Editing a minibinder against a cupin domain-containing protein

The target is a cupin domain-containing protein from Hyphomicrobiales.

Target sequence: MGEAIQVIDASHSQEIPIVEGVGNAKVVIWPGMGAFHRTFQLITLGEHSKTVQLCHPKSDAAYYVVTGQGVVIDIGTGATQELGEGGMVHIDANDRYQFVASSSGMKILGGPCPADESLYAGLSN

Starting binder sequence: MDERIRVFTPLQFLDFLEKRKKNEIIKEIIRFAKRIVKKEGENSEIGRKIIILVMLYILYLPN

Folding the sequences together gives this model.
């Protein structure tokens, strides 16, 4: 097992309000700690819960499904694609997307690069 | 179309990432990660950790 992985106490991580329903989105790597390129949120969605619609005008985003199942929706086209544990998602700049958990819930790690600072407006202080 | 939101298995994602990177050293690191993931399995403990490490350190390096 690699030593590069550190346990981060999520109870001390700040949250951003991008979850509708049960769950949260905790910032892991973000501009408040000096990270302006890669950013990562840990998004936990309870049963049938979902993110708000997301769009990063100047940033790509990538996500990894840590546990659970759900879908990602391309809001612009309406296309829906299944996601399960271990699945990965790439999203181009300016595409609008939404994650929706199944009955199992879904936990997702990822975020935009470069930082989409609008995500952190409530946290700037 | 095929440029919109794309969903991948971990091995497919590593292939996608390798094709986007121009730096040969970075490409070789991705190839090494692919070999480990293939050997151990995409859903194995080691495979999952390799994917997370690629996301943390390699994904957003310059192409």
């Amino acid at each position: 097992m690699g030593e590069a992985i550190q346990v981060i106490d999520a109870s001390h991580s700040q949250e951003i309000p991008i979850v509708e329903g049960v769950g949260n989105a905790k910032v892991v790597i973000w501009p408040g700690m000096g990270a302006f390129h890669r950013t990562f949120q840990l998004i936990t969605l309870g049963e049938h819960s979902k993110t708000v619609q997301l769009c990063h005008p100047k940033s790509d985003a990538a996500y990894y499904v840590v546990t659970g199942q759900g879908v990602v929706i391309d809001i612009g086209t309406g296309a829906t694609q299944e996601l399960g544990e271990g699945g990965m998602v790439h999203i181009d700049a300016n595409d609008r997307y939404q994650f929706v958990a199944s009955s199992s819930g879904m936990k997702i790690l990822g975020g935009p690069c470069p930082a989409d600072e609008s995500l952190y407006a409530g946290l700037s202080n | 179309m095929d440029e919109r939101i794309r969903v991948f298995t971990p091995l497919q994602f590593l292939d996608f990432l390798e094709k986007r990177k121009k730096n040969e050293i970075i490409k070789e690191i991705i190839r090494f990660a692919k070999r480990i993931v293939k050997k151990e399995g995409e859903n194995s403990e080691i495979g999952r950790k390799i994917i997370i490490l690629v996301m943390l350190y390699i994904l957003y390096l310059p192409n």

All structures and outcomes here are computed rather than measured, with each edit's effect inferred from a predicted interface.

Problem: The starting binder is the first working design. What does F13V, in its first helix, do?

Solution: Predicted affinity is far lower, and the edit is dropped. Binder Phe13 rests against target Met88, whereas the valine design cannot be placed reliably on the target. The large ring probably supplies packing that a short, branched side chain cannot.

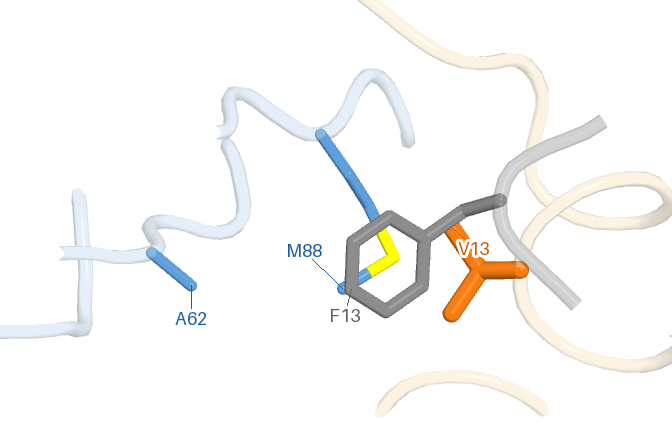
F13V beside target Ala62 and Met88, with the old side chain gray, the new one orange and target residues blue. Each close-up shows one of several predicted models, with close polar atoms joined by dashes; the text counts only contacts that most of the models share.

Problem: How does N43L, in a binder loop, fare?

Solution: It outperforms the working design in silico and is kept. Asn43 only grazes target Glu85 and Gly86, while leucine settles against Glu85, plausibly using the glutamate's nonpolar stem. The gain comes although binder Arg6 loses its salt bridge to target Asp92.

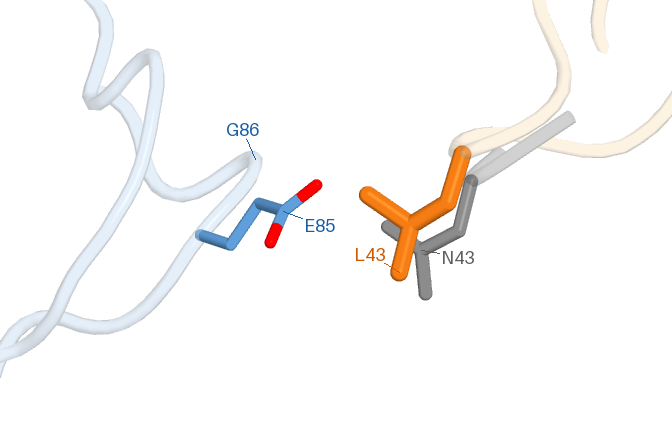
N43L beside target Glu85 and Gly86.

Problem: What follows from I51Y, in the third helix?

Solution: This design underperforms by a wide margin in silico, so Ile51 stays. The isoleucine nestles against target Tyr64 and Met88; with tyrosine, no trustworthy arrangement of the complex emerges. The site may lack room for a larger ring with a polar tip.

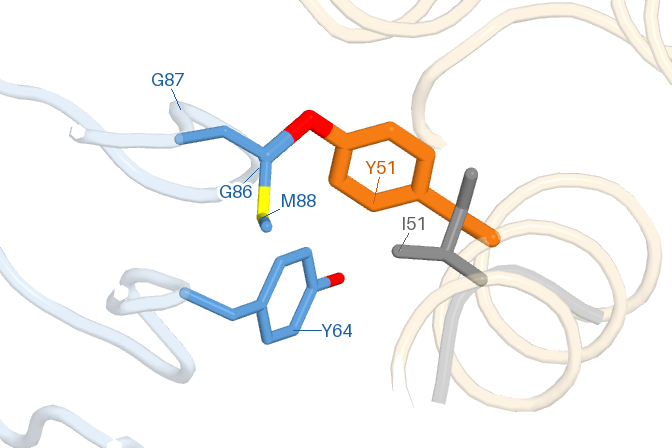
I51Y with target Tyr64, Gly86, Gly87 and Met88.

Problem: What does Y60P do in the binder's C-terminal loop?

Solution: Predicted affinity is higher, and the edit carries forward. Proline keeps the backbone hydrogen bond to target His37 and the packing against Arg38 and Cys113. It gives up tyrosine's contact with Phe40 and hydrogen bonds to the Ala62 and Gly111 backbone, while binder Pro10 gains contact with target Met88. A stiffer loop may outweigh the losses.

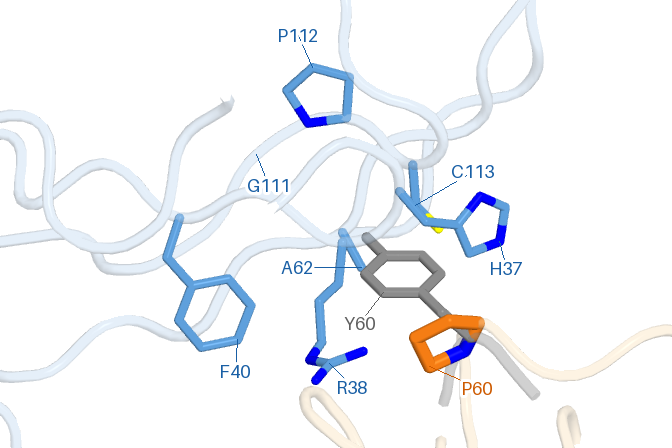
Y60P with target His37, Arg38, Phe40, Ala62, Gly111 and Cys113.

Problem: How does F8M, in the binder's strand, compare?

Solution: Predicted affinity is about the same, and the edit is not adopted. Both residues hydrogen-bond to target Met88 through the backbone, which probably explains the tolerance. The salt bridge from binder Arg6 to target Asp92 returns without evident benefit.

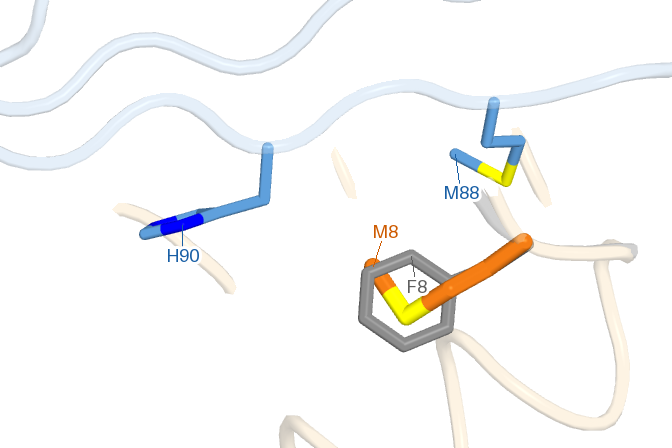
F8M beside target Met88 and His90.

Problem: Back in the C-terminal loop, what does P60I do?

Solution: It underperforms in silico, so Pro60 remains. Isoleucine touches target His37, Arg38 and Cys113 but loses the backbone hydrogen bond to His37, and binder Pro10 parts from target Met88. This fits the idea that loop shape matters more here than hydrophobic bulk.

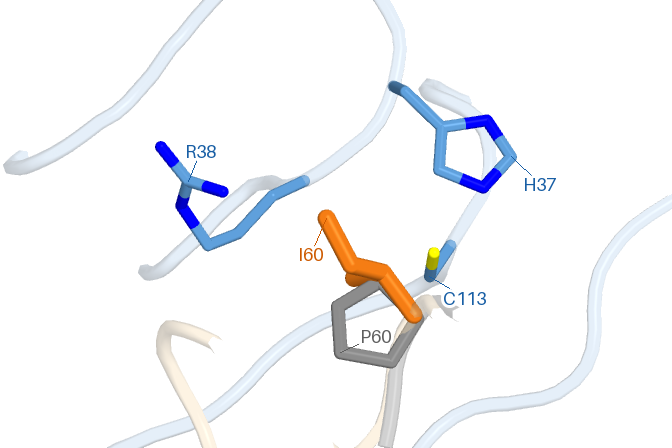
P60I with target His37, Arg38 and Cys113.

Problem: R4F+R6W+R20E alters the N-terminal loop, strand and first helix. What is the result?

Solution: Predicted affinity is lower, and all three edits are discarded. Position 4 only brushes the target either way, and Trp6 retains the backbone pairing with target His90. Glu20 loses Arg20's salt bridge to target Asp60. Removing positive charge near an acidic surface is a plausible cause, though no edit is isolated.

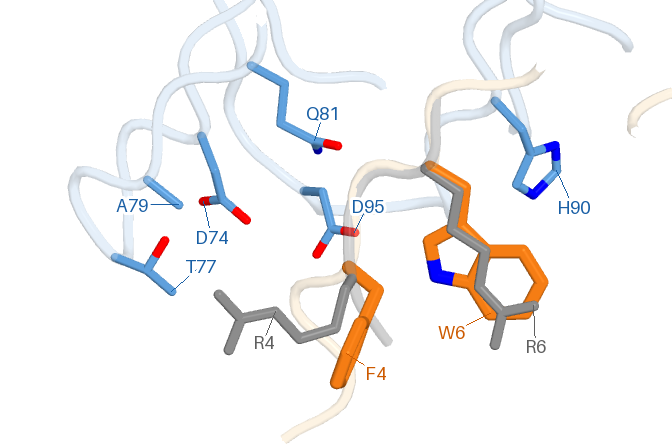
R4F+R6W with target Asp74, Gln81, His90 and Asp95.

Problem: How does I52L+L59E, in the third helix, perform?

Solution: The pair outperforms the working design in silico and is retained. Binder residue 52 shifts from target Leu109 to Tyr64. Leu59 scarcely reaches target Ala62, whereas Glu59 forms a salt bridge with Arg38. Binder Leu56 loses its backbone hydrogen bond to that arginine, and binder Arg6 regains its bridge to target Asp92. Charge pairing may help, but neither edit can be credited alone.

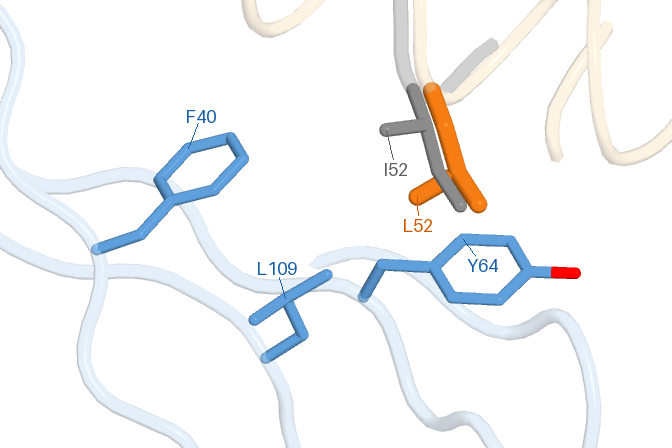
I52L with target Phe40, Tyr64 and Leu109.

Problem: What comes of M1N+F8M+I58V, at the N-terminus, strand and third helix?

Solution: Predicted affinity is higher, making this the working design. Positions 1 and 58 have no lasting target contact before or after, and Met8 preserves the backbone pairing with target Met88. Binder Arg6 adds a hydrogen bond to target His90, but the edited residues' own contacts do not explain the gain.

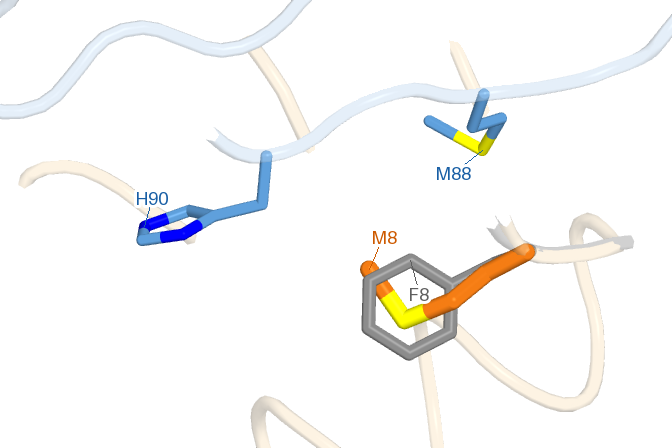
F8M near target Met88 and His90.

Problem: E3P+K19R+K49R changes the N-terminal loop and the first and third helices. What happens?

Solution: The two designs are roughly level in silico, and the edits are left out. None of these positions steadily engages the target with either side chain, which fits the result.

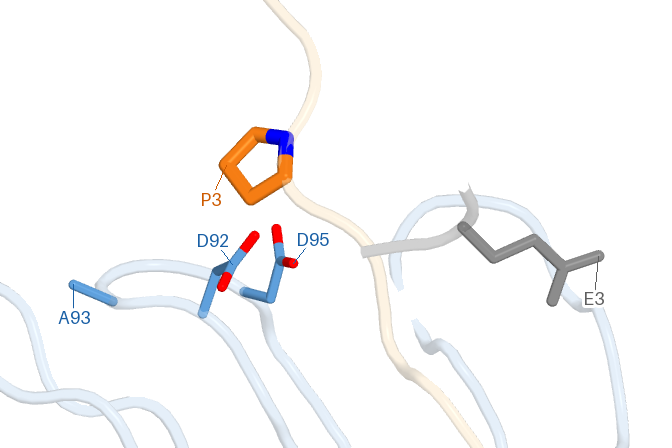
E3P near target Asp92, Ala93 and Asp95, with the old binder overlaid on the new pose.

Problem: What does R4G+R6P do to the N-terminal loop and strand?

Solution: It underperforms in silico, and both arginines stay. Position 4 remains in glancing contact. Pro6 keeps a backbone pairing with target His90 but loses arginine's additional hydrogen bond there and its salt bridge to Asp92. Binder Ile5 also loses its backbone hydrogen bond to target Gln81. Glycine and proline both favor strands poorly, so they may unsettle this segment.

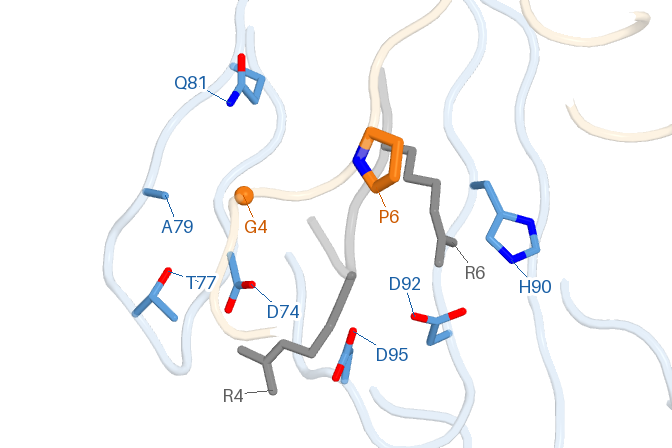
R4G+R6P with target Ala79, Gln81, His90, Asp92 and Asp95.

Problem: How does R6H+P10N+F16Q, in the strand and first helix, fare?

Solution: Predicted affinity is much lower, and the set is rejected. His6 keeps only the backbone pairing with target His90. Asn10 trades packing against target Gly86 and Met88 for a hydrogen bond to Gly86's backbone. Gln16 loses Phe16's contact with His90, and binder Arg20's salt bridge to target Asp60 disappears. Lost packing and charge pairing probably combine, in unknown shares.

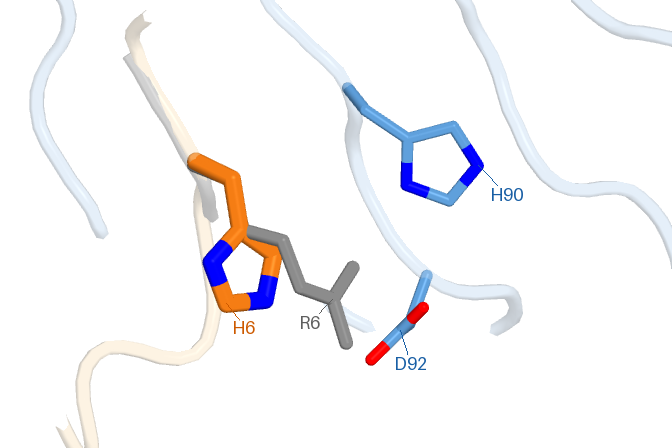
R6H beside target His90 and Asp92.

Problem: What is the effect of I25K, in the second helix?

Solution: This design outperforms the working design in silico and replaces it. Neither side chain holds a contact with the target, so contacts leave the improvement unexplained.

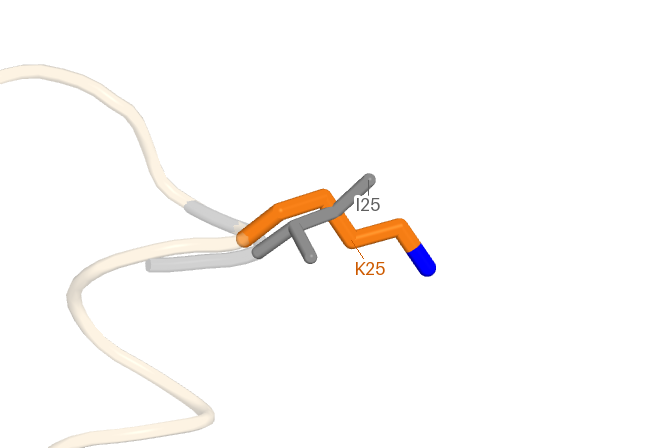
I25K, with no target residue near enough to draw.

Problem: How does P10V, in the first helix, compare?

Solution: Predicted affinity is essentially unchanged, so Pro10 stays. Valine loses target Gly86 but still meets Met88, suggesting that another small nonpolar residue can serve. Elsewhere, binder Met55 gains a backbone hydrogen bond to target Arg38, while binder Arg4 loses the salt bridge it now makes with target Asp95.

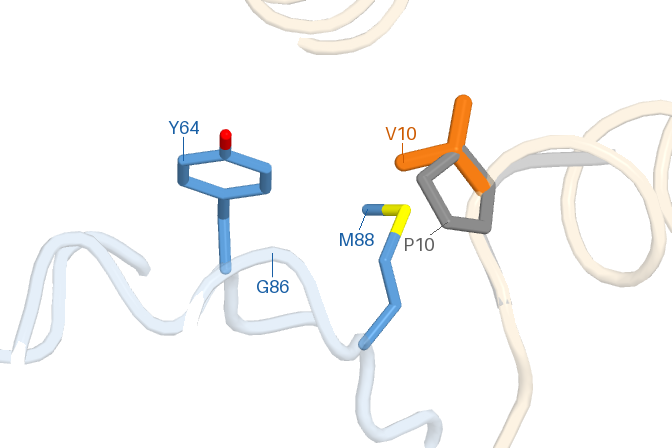
P10V with target Tyr64, Gly86 and Met88.

Problem: What does L56I do in the third helix?

Solution: It about matches the working design in silico and is not kept. Isoleucine sits against target Ile29 and Phe40, which leucine only skims. Binder Leu52 also reaches target Leu109, and binder Met55 gains a backbone hydrogen bond to target Arg38. Added contacts need not raise predicted affinity.

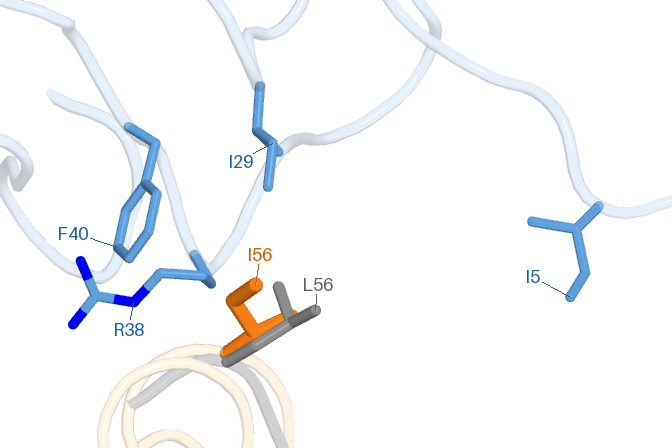
L56I with target Ile5, Ile29, Arg38 and Phe40.

Problem: What results from R4K+P10R, in the N-terminal loop and first helix?

Solution: Predicted affinity is lower, and neither edit is adopted. Lys4 keeps the backbone pairing with target Asp92 but loses arginine's packing against Asp92 and Asp95 and its salt bridge to Asp95. Arg10 retains proline's contacts, adding target Tyr64 and a hydrogen bond to the Val65 backbone. The losses at position 4 may dominate, though a cost from bulky Arg10 cannot be excluded.

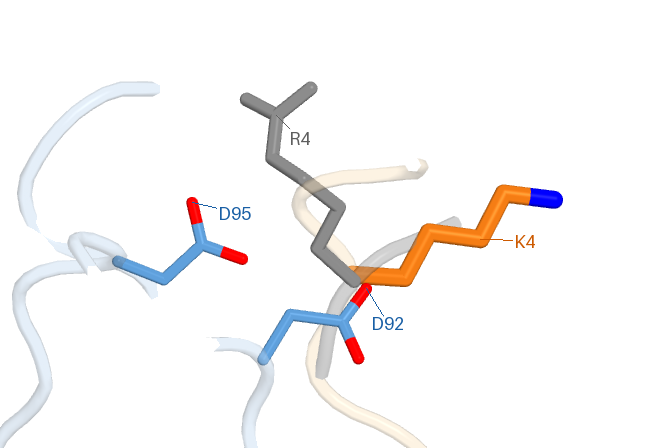
R4K beside target Asp92 and Asp95.

The best design overall carries M1N+F8M+I25K+N43L+I52L+I58V+L59E+Y60P. Its predicted affinity is far higher than the starting binder's, and its interface is modelled with confidence.

Final binder sequence: NDERIRVMTPLQFLDFLEKRKKNEKIKEIIRFAKRIVKKEGELSEIGRKIILLVMLYVEPLPN

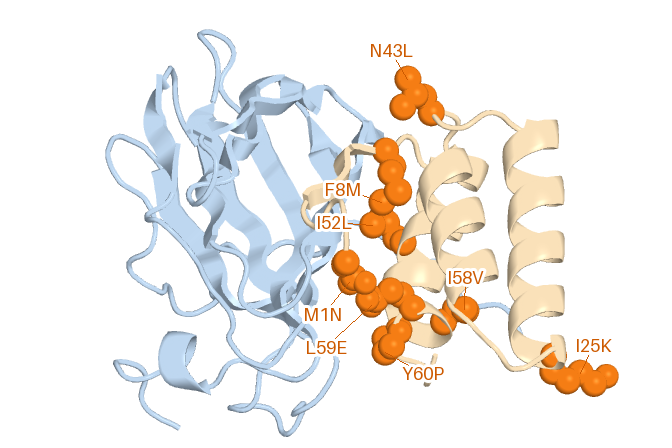
The final complex, with the target pale blue, the binder pale orange and side chains that differ from the start as orange spheres.

The predictions favor a binder whose residues 4, 6 and 8 pair through the backbone with target Asp92, His90 and Met88. Alongside, binder Ile5 packs against target Val72, Ile91 and Tyr97, and binder Val7 against target Gln81 and Leu83. Nonpolar side chains at binder positions 10, 13, 51, 52 and 55 cover the patch around target Met88 and Tyr64, while binder Phe16 meets target His90. Position 8 accepts phenylalanine or methionine, position 10 proline or valine, and position 43 does better with leucine than asparagine.

Around this core, the favored design matches charges: binder Arg4, Arg6, Arg20 and Arg48 face target Asp95, Asp92, Asp60 and Glu85, respectively, and binder Glu59 faces target Arg38. Proline is preferred at position 60. The predictions argue most clearly against shrinking Phe13 to valine or enlarging Ile51 to tyrosine. More tentatively, since those edits come in groups, they discourage replacing Arg4, Arg6, Phe16 or Arg20.